# Reading a nanobody interface, substitution by substitution

A glutamate on a target helix sits where all three of a nanobody's binding loops (CDR1, CDR2 and CDR3) meet. It belongs to a Fic-like C-terminal domain-containing protein from Bacillota.

Target sequence: MNHNLVGDIHQVTHQDAELSTVSEQILAFCTKTKSKKELAAFCGFKDLRNFTLKHINPLLESGQLEMTIPDKPKSRNQKYITVHSE

Starting nanobody: EVQLVESGGGLVQPGGSLRLSCAASGFTFSEKAMSWVRQAPGKGLEWIGRIATNGHTRYNPSLESLVTISRDNSKNTLYLQMNSLRAEDTATYYCARVDYGDAGGYGDFAFDVWGQGTTVTVSS

Every structure here is modeled, and every verdict on binding is a prediction from those models rather than a measurement. Numbering runs sequentially along each chain, not by an antibody scheme, making that glutamate Glu61. Each step alters the working design, the best nanobody so far.

## Step 1

Q: Binder Tyr106, in CDR3, rests against target Lys74. What does Y106M do?

A: It is predicted to be harmless but no improvement, so the working design stays. Methionine also rests against Lys74, suggesting that this contact needs no aromatic ring.

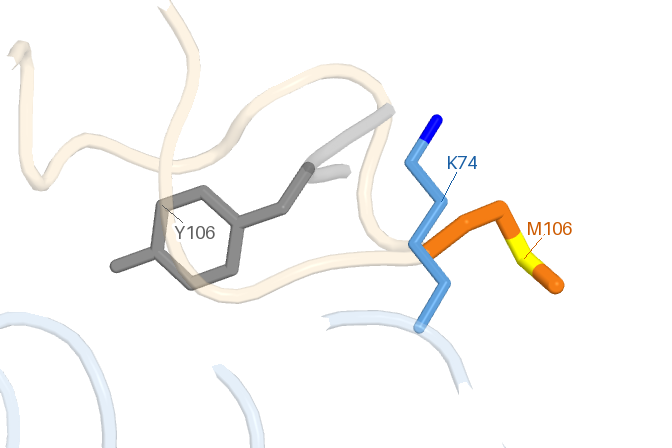
Y106M beside target Lys74, with the old binder overlaid on the new pose (old side chain gray, new orange, target blue). Throughout, dashed lines are the polar contacts of just the one model drawn; some don't hold up in repeat predictions, and the text doesn't count them.

## Step 2

Q: The backbone of CDR1 Ala33 hydrogen-bonds to target Glu61. How does A33Y fare?

A: It is predicted to be very damaging, and no reliable pose emerges. A large ring probably cannot fit where the backbone approaches so closely.

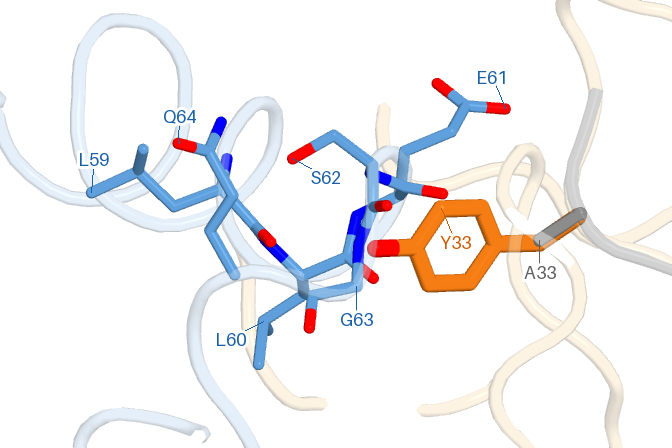
A33Y overlaid on the earlier pose, near target Leu60, Glu61 and Ser62.

## Step 3

Q: In CDR1, Glu31 grazes target Glu61 and Lys32 forms a salt bridge with it. CDR2 His56 lies against target Glu66 and Val83. What follows from E31N+K32H+H56S?

A: The variant is predicted to bind worse. Asn31 and His32 only brush Glu61, and Ser56 loses the histidine's packing, although binder Tyr100 gains contact with target Met67. Either the lost salt bridge or the lost packing could be responsible.

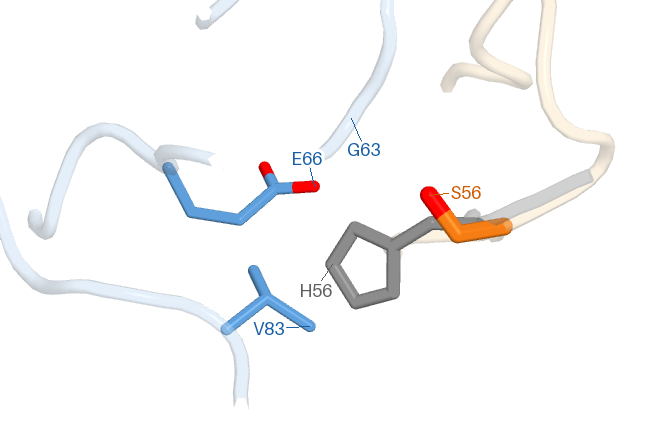
H56S beside target Gly63, Glu66 and Val83.

## Step 4

Q: What happens when K32G alone replaces the CDR1 lysine that pairs with target Glu61?

A: It is predicted to weaken binding. The salt bridge disappears, as does the backbone hydrogen bond from neighboring Ala33. The charge pair may help hold the loop in place.

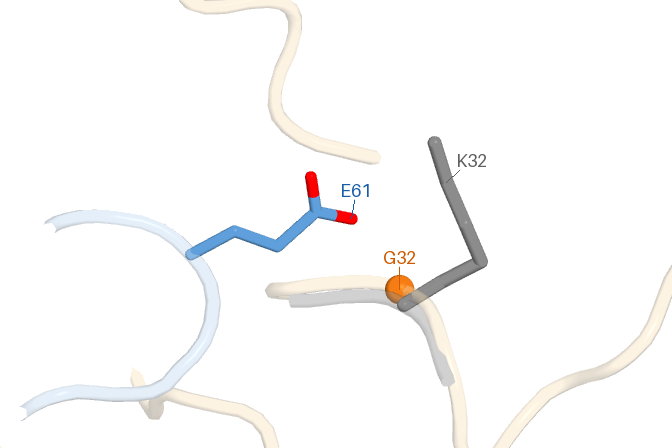
K32G opposite target Glu61.

## Step 5

Q: Binder Ala33 bonds to target Glu61, CDR2 Tyr59 skims target Pro70, and CDR3 Gly107 skims target Pro73 and Lys74. What about A33D+Y59E+G107Q?

A: The combination is predicted to bind far worse and has no dependable pose. An aspartate beside Glu61 could bring both crowding and repulsion, but the substitutions cannot be judged separately.

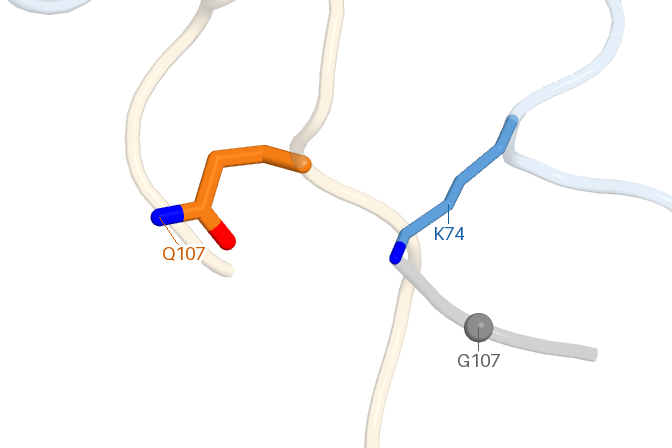
G107Q overlaid on the earlier pose, near target Lys74.

## Step 6

Q: Asparagine is uncharged and smaller than tyrosine. How does A33N suit the alanine's place beside target Glu61?

A: It is predicted to be very harmful, again leaving the pose uncertain. Every replacement tried here is larger than alanine, which points to a shortage of room.

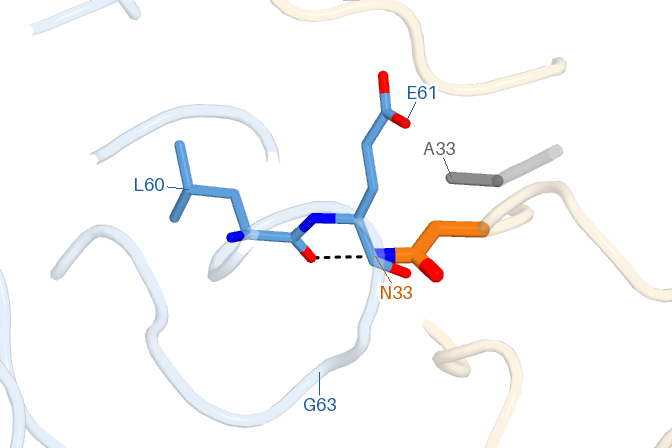
A33N near target Leu60, Glu61 and Gly63.

## Step 7

Q: CDR3 Ala103 has no lasting contact with the target. What does A103L change?

A: It is predicted to strengthen binding and joins the working design. Leucine reaches target Met67 and Pro73, probably burying nonpolar surface that alanine is too short to cover.

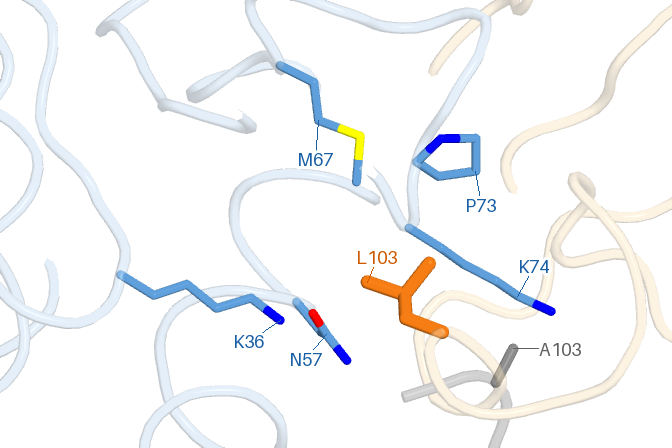
A103L with target Met67, Pro73 and nearby residues.

## Step 8

Q: CDR2 Asn54 hydrogen-bonds to the backbone of target Ser62 and touches Gly63. In CDR3, Tyr100 bonds through its backbone to target Asn57 and lies across Asn57, Leu60, Glu61 and Met67, while Gly104 grazes target Lys74. How does N54L+Y100K+G104S fare?

A: It is predicted to weaken binding greatly, with no trustworthy pose. Leucine cannot make side-chain hydrogen bonds and lysine lacks a flat ring, so several losses may contribute.

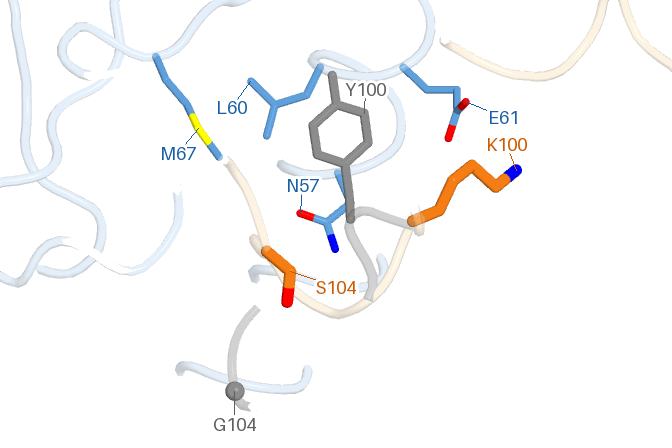
Y100K+G104S overlaid on the earlier pose, with target Asn57, Leu60, Glu61 and Met67.

## Step 9

Q: Binder Tyr100 touches both acidic Glu61 and nonpolar Leu60 and Met67 on the target. What does Y100R do?

A: It is predicted to be harmful. Arginine keeps the bond to target Asn57, reaches Pro58 and forms a salt bridge with Glu61, but leaves Leu60 and Met67. Binder Ala33 also loses its hydrogen bond. Despite some added packing elsewhere, covering the nonpolar patch seems worth more than another charge pair.

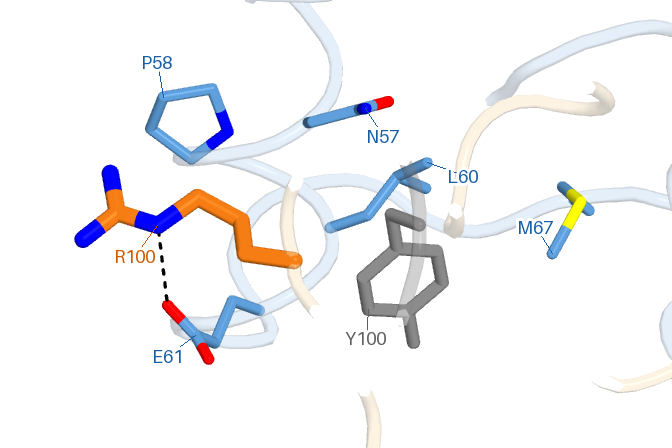
Y100R among target Asn57, Pro58, Leu60, Glu61 and Met67.

## Step 10

Q: Binder Ala33 and Tyr100 both meet target Glu61, and Leu103 covers target Met67 and Pro73. What comes of A33Y+Y100K+L103E?

A: This variant is predicted to bind far worse and cannot be placed reliably. A33Y alone has a similar effect in step 2, so the cost of the new charges is unknown.

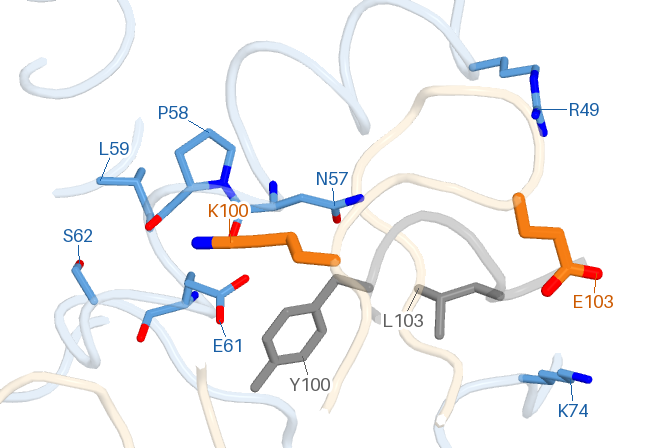
Y100K+L103E overlaid on the earlier pose, with target residues including Asn57, Glu61 and Lys74.

## Step 11

Q: CDR3 Gly104 makes only glancing contact with target Lys74. How does G104L fare?

A: It is predicted to be damaging. Leucine finds target Lys36 and Leu48, binder Asp102 meets target Arg49, and the bond to target Asn57 shifts from Tyr100 to Gly101. The loop appears to rearrange, perhaps at a cost that the new contacts do not repay.

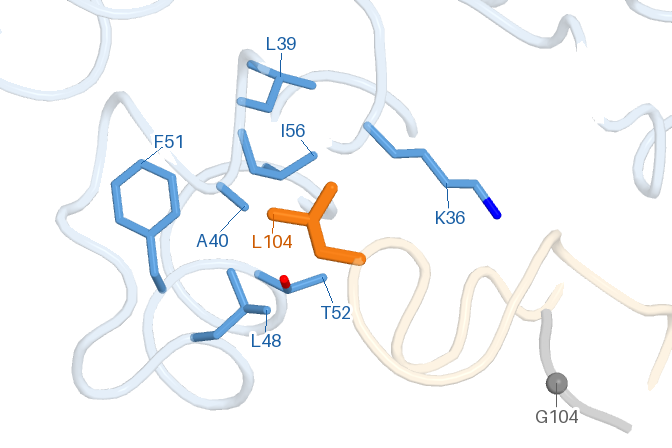
G104L near target Lys36 and Leu48, with the old binder overlaid on the new pose.

## Step 12

Q: Binder Glu31 brushes target Glu61, Tyr100 covers the patch around target Leu60, and the backbone of Tyr106 now bonds to target Lys74. What about E31K+Y100F+Y106S?

A: The set is predicted to be advantageous and enters the working design. Phe100 keeps the tyrosine's contacts, Lys31 still only brushes Glu61, and Ser106 has no stable partner. Binder Arg50 gains a hydrogen bond to the backbone of target Pro70. Reversing a charge near Glu61 or dropping a hydroxyl near nonpolar surface might help, but neither is tested alone.

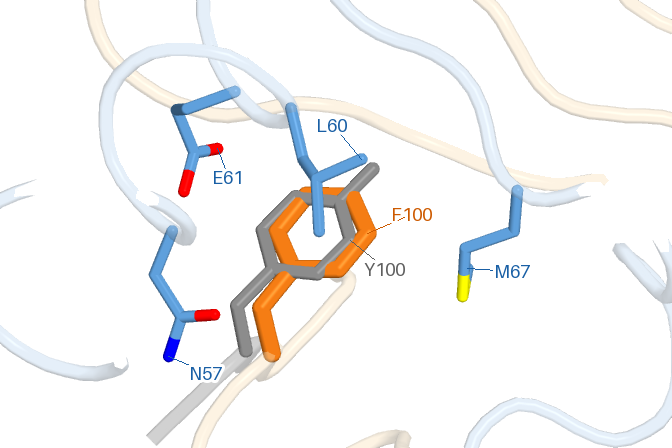
Y100F against target Asn57, Leu60, Glu61 and Met67.

## Step 13

Q: In CDR3, Gly101 skims target Leu53 and Asn57, Phe109 skims target Lys74, and Ala110 rests on target Pro73. What does G101A+F109M+A110M do?

A: It is predicted to be tolerated, without gain, and is not kept. The contacts stay much the same, suggesting that the new side chains bury little extra surface.

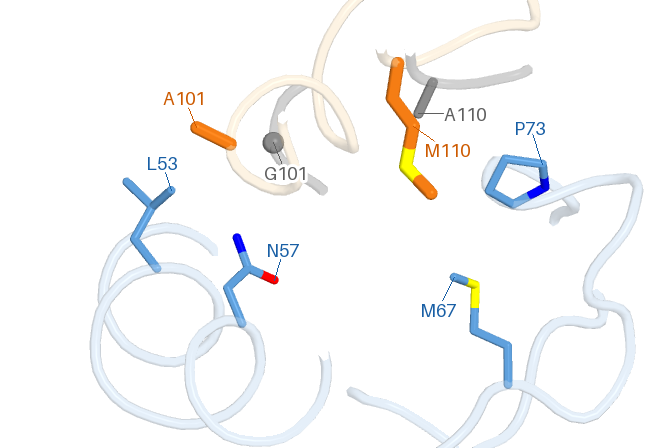
G101A+A110M with target Leu53, Asn57, Met67 and Pro73.

## Step 14

Q: CDR3 Asp108 lightly touches target Pro73. What is the effect of D108L?

A: The variant is predicted to bind worse. Leucine touches Pro73 just as lightly, so the contacts offer no explanation.

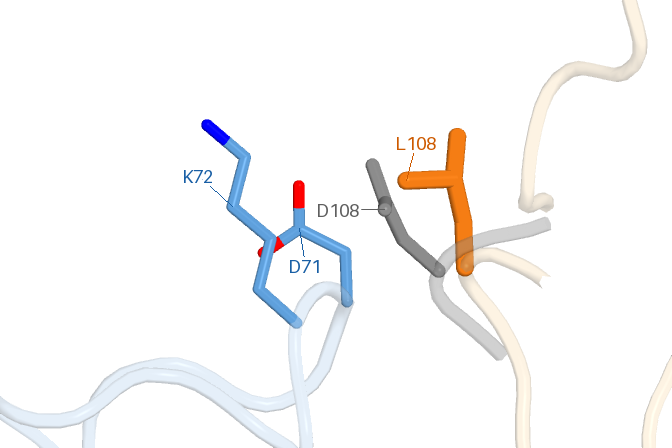
D108L near target Asp71 and Lys72.

## Step 15

Q: CDR2 Arg58 lies against target Glu66 and Pro70 and hydrogen-bonds to the Met67 backbone. How does R58W fare?

A: It is predicted to weaken binding sharply. Tryptophan retains the packing partners but loses the hydrogen bond. Its broad, rigid ring may fit poorly where arginine can bend.

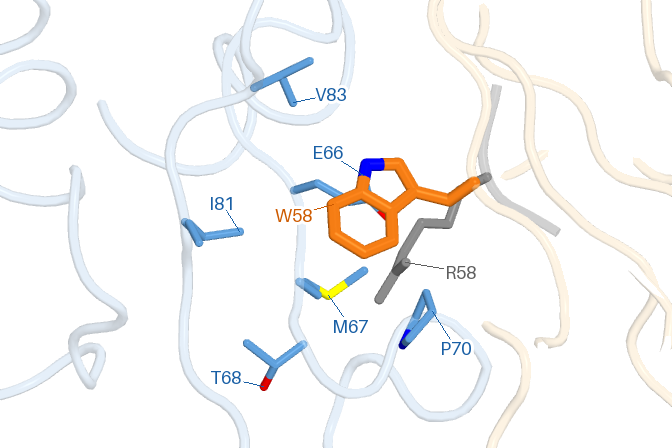
R58W with target Glu66, Met67, Pro70 and their neighbors.

## Step 16

Q: Binder Lys32 leans on target Glu61 and pairs with its charge. What does K32H do alone?

A: It is predicted to be harmful. Histidine, shorter and mostly neutral, scarcely reaches Glu61. As with glycine, the missing salt bridge is the likely cause.

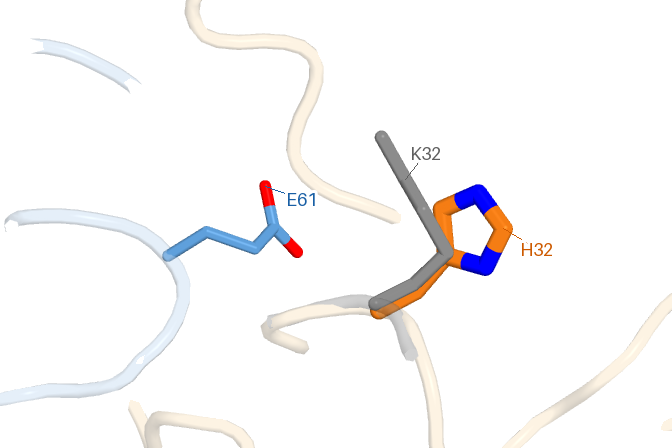
K32H opposite target Glu61.

## Step 17

Q: CDR3 Gly101 sits just within reach of target Leu53 and Asn57. What follows from G101R?

A: This substitution is predicted to weaken binding. Arginine settles against Leu53, but binder Arg50 loses its bond to target Pro70. Since alanine appears tolerated in step 13, the greater bulk or the charge may disturb the fit.

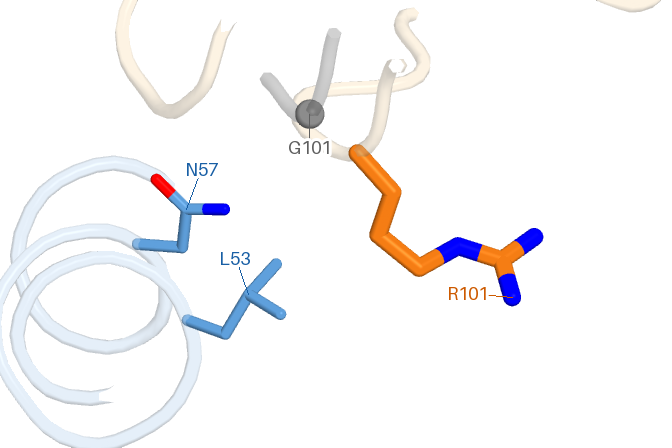
G101R beside target Leu53 and Asn57.

## Step 18

Q: Binder Arg58 still touches target Glu66 and Pro70 and bonds to Met67. What does R58V do?

A: The variant is predicted to bind better and becomes the working design. Valine keeps both packing partners without the Met67 bond. Binder His56 now touches target Gly63 and hydrogen-bonds to Glu66, while binder Arg50 releases Pro70. Tryptophan also loses the Met67 bond, so size probably separates the outcomes: a compact side chain may let its neighbors settle.

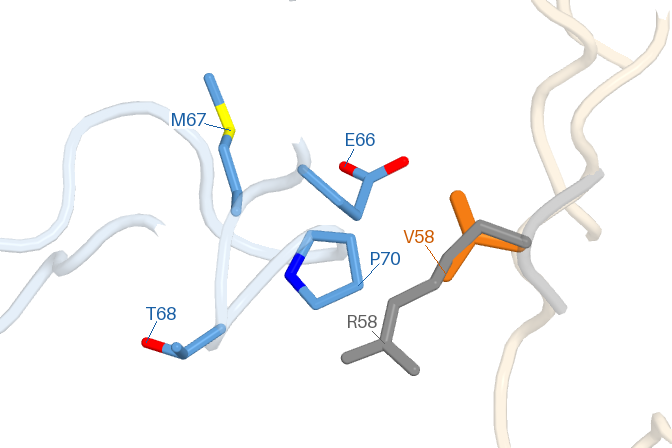
R58V beside target Glu66, Met67, Thr68 and Pro70.

## What the target wants

The best design carries E31K+R58V+Y100F+A103L+Y106S. It is predicted to bind far better than the start, with a confidently modeled interface.

Final nanobody: EVQLVESGGGLVQPGGSLRLSCAASGFTFSKKAMSWVRQAPGKGLEWIGRIATNGHTVYNPSLESLVTISRDNSKNTLYLQMNSLRAEDTATYYCARVDFGDLGGSGDFAFDVWGQGTTVTVSS

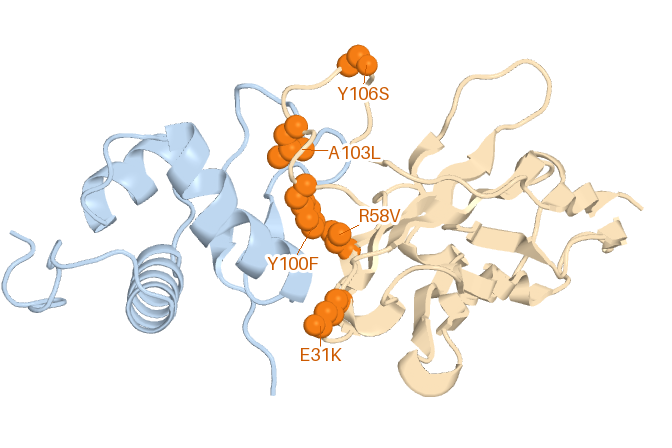
The final complex, with the target pale blue, the binder pale orange and the substituted side chains as orange spheres.

Around target Glu61, the predictions favor a lysine at binder position 32 for the salt bridge and a small alanine at 33. Binder Thr53 and Asn54 hydrogen-bond to the target backbone at Glu61 and Ser62, though neither is tested alone.

On the nonpolar surface of target Leu60, Met67 and Pro73, they favor an aromatic ring at binder position 100 and leucine at 103. Beside target Glu66 and Pro70, they prefer compact valine at 58. In the final model, binder Arg50 and His56 engage Glu66, framework Trp47 covers target Pro70 and Asp71, and the backbone of binder residues 105 to 107 holds target Lys74.

The predictions argue against enlarging binder Ala33, removing the charge at 32, or placing tryptophan at 58, arginine at 100 or 101, or leucine at 104 or 108. They tend to favor a new contact when it leaves the established ones around Glu61 and Asn57 intact.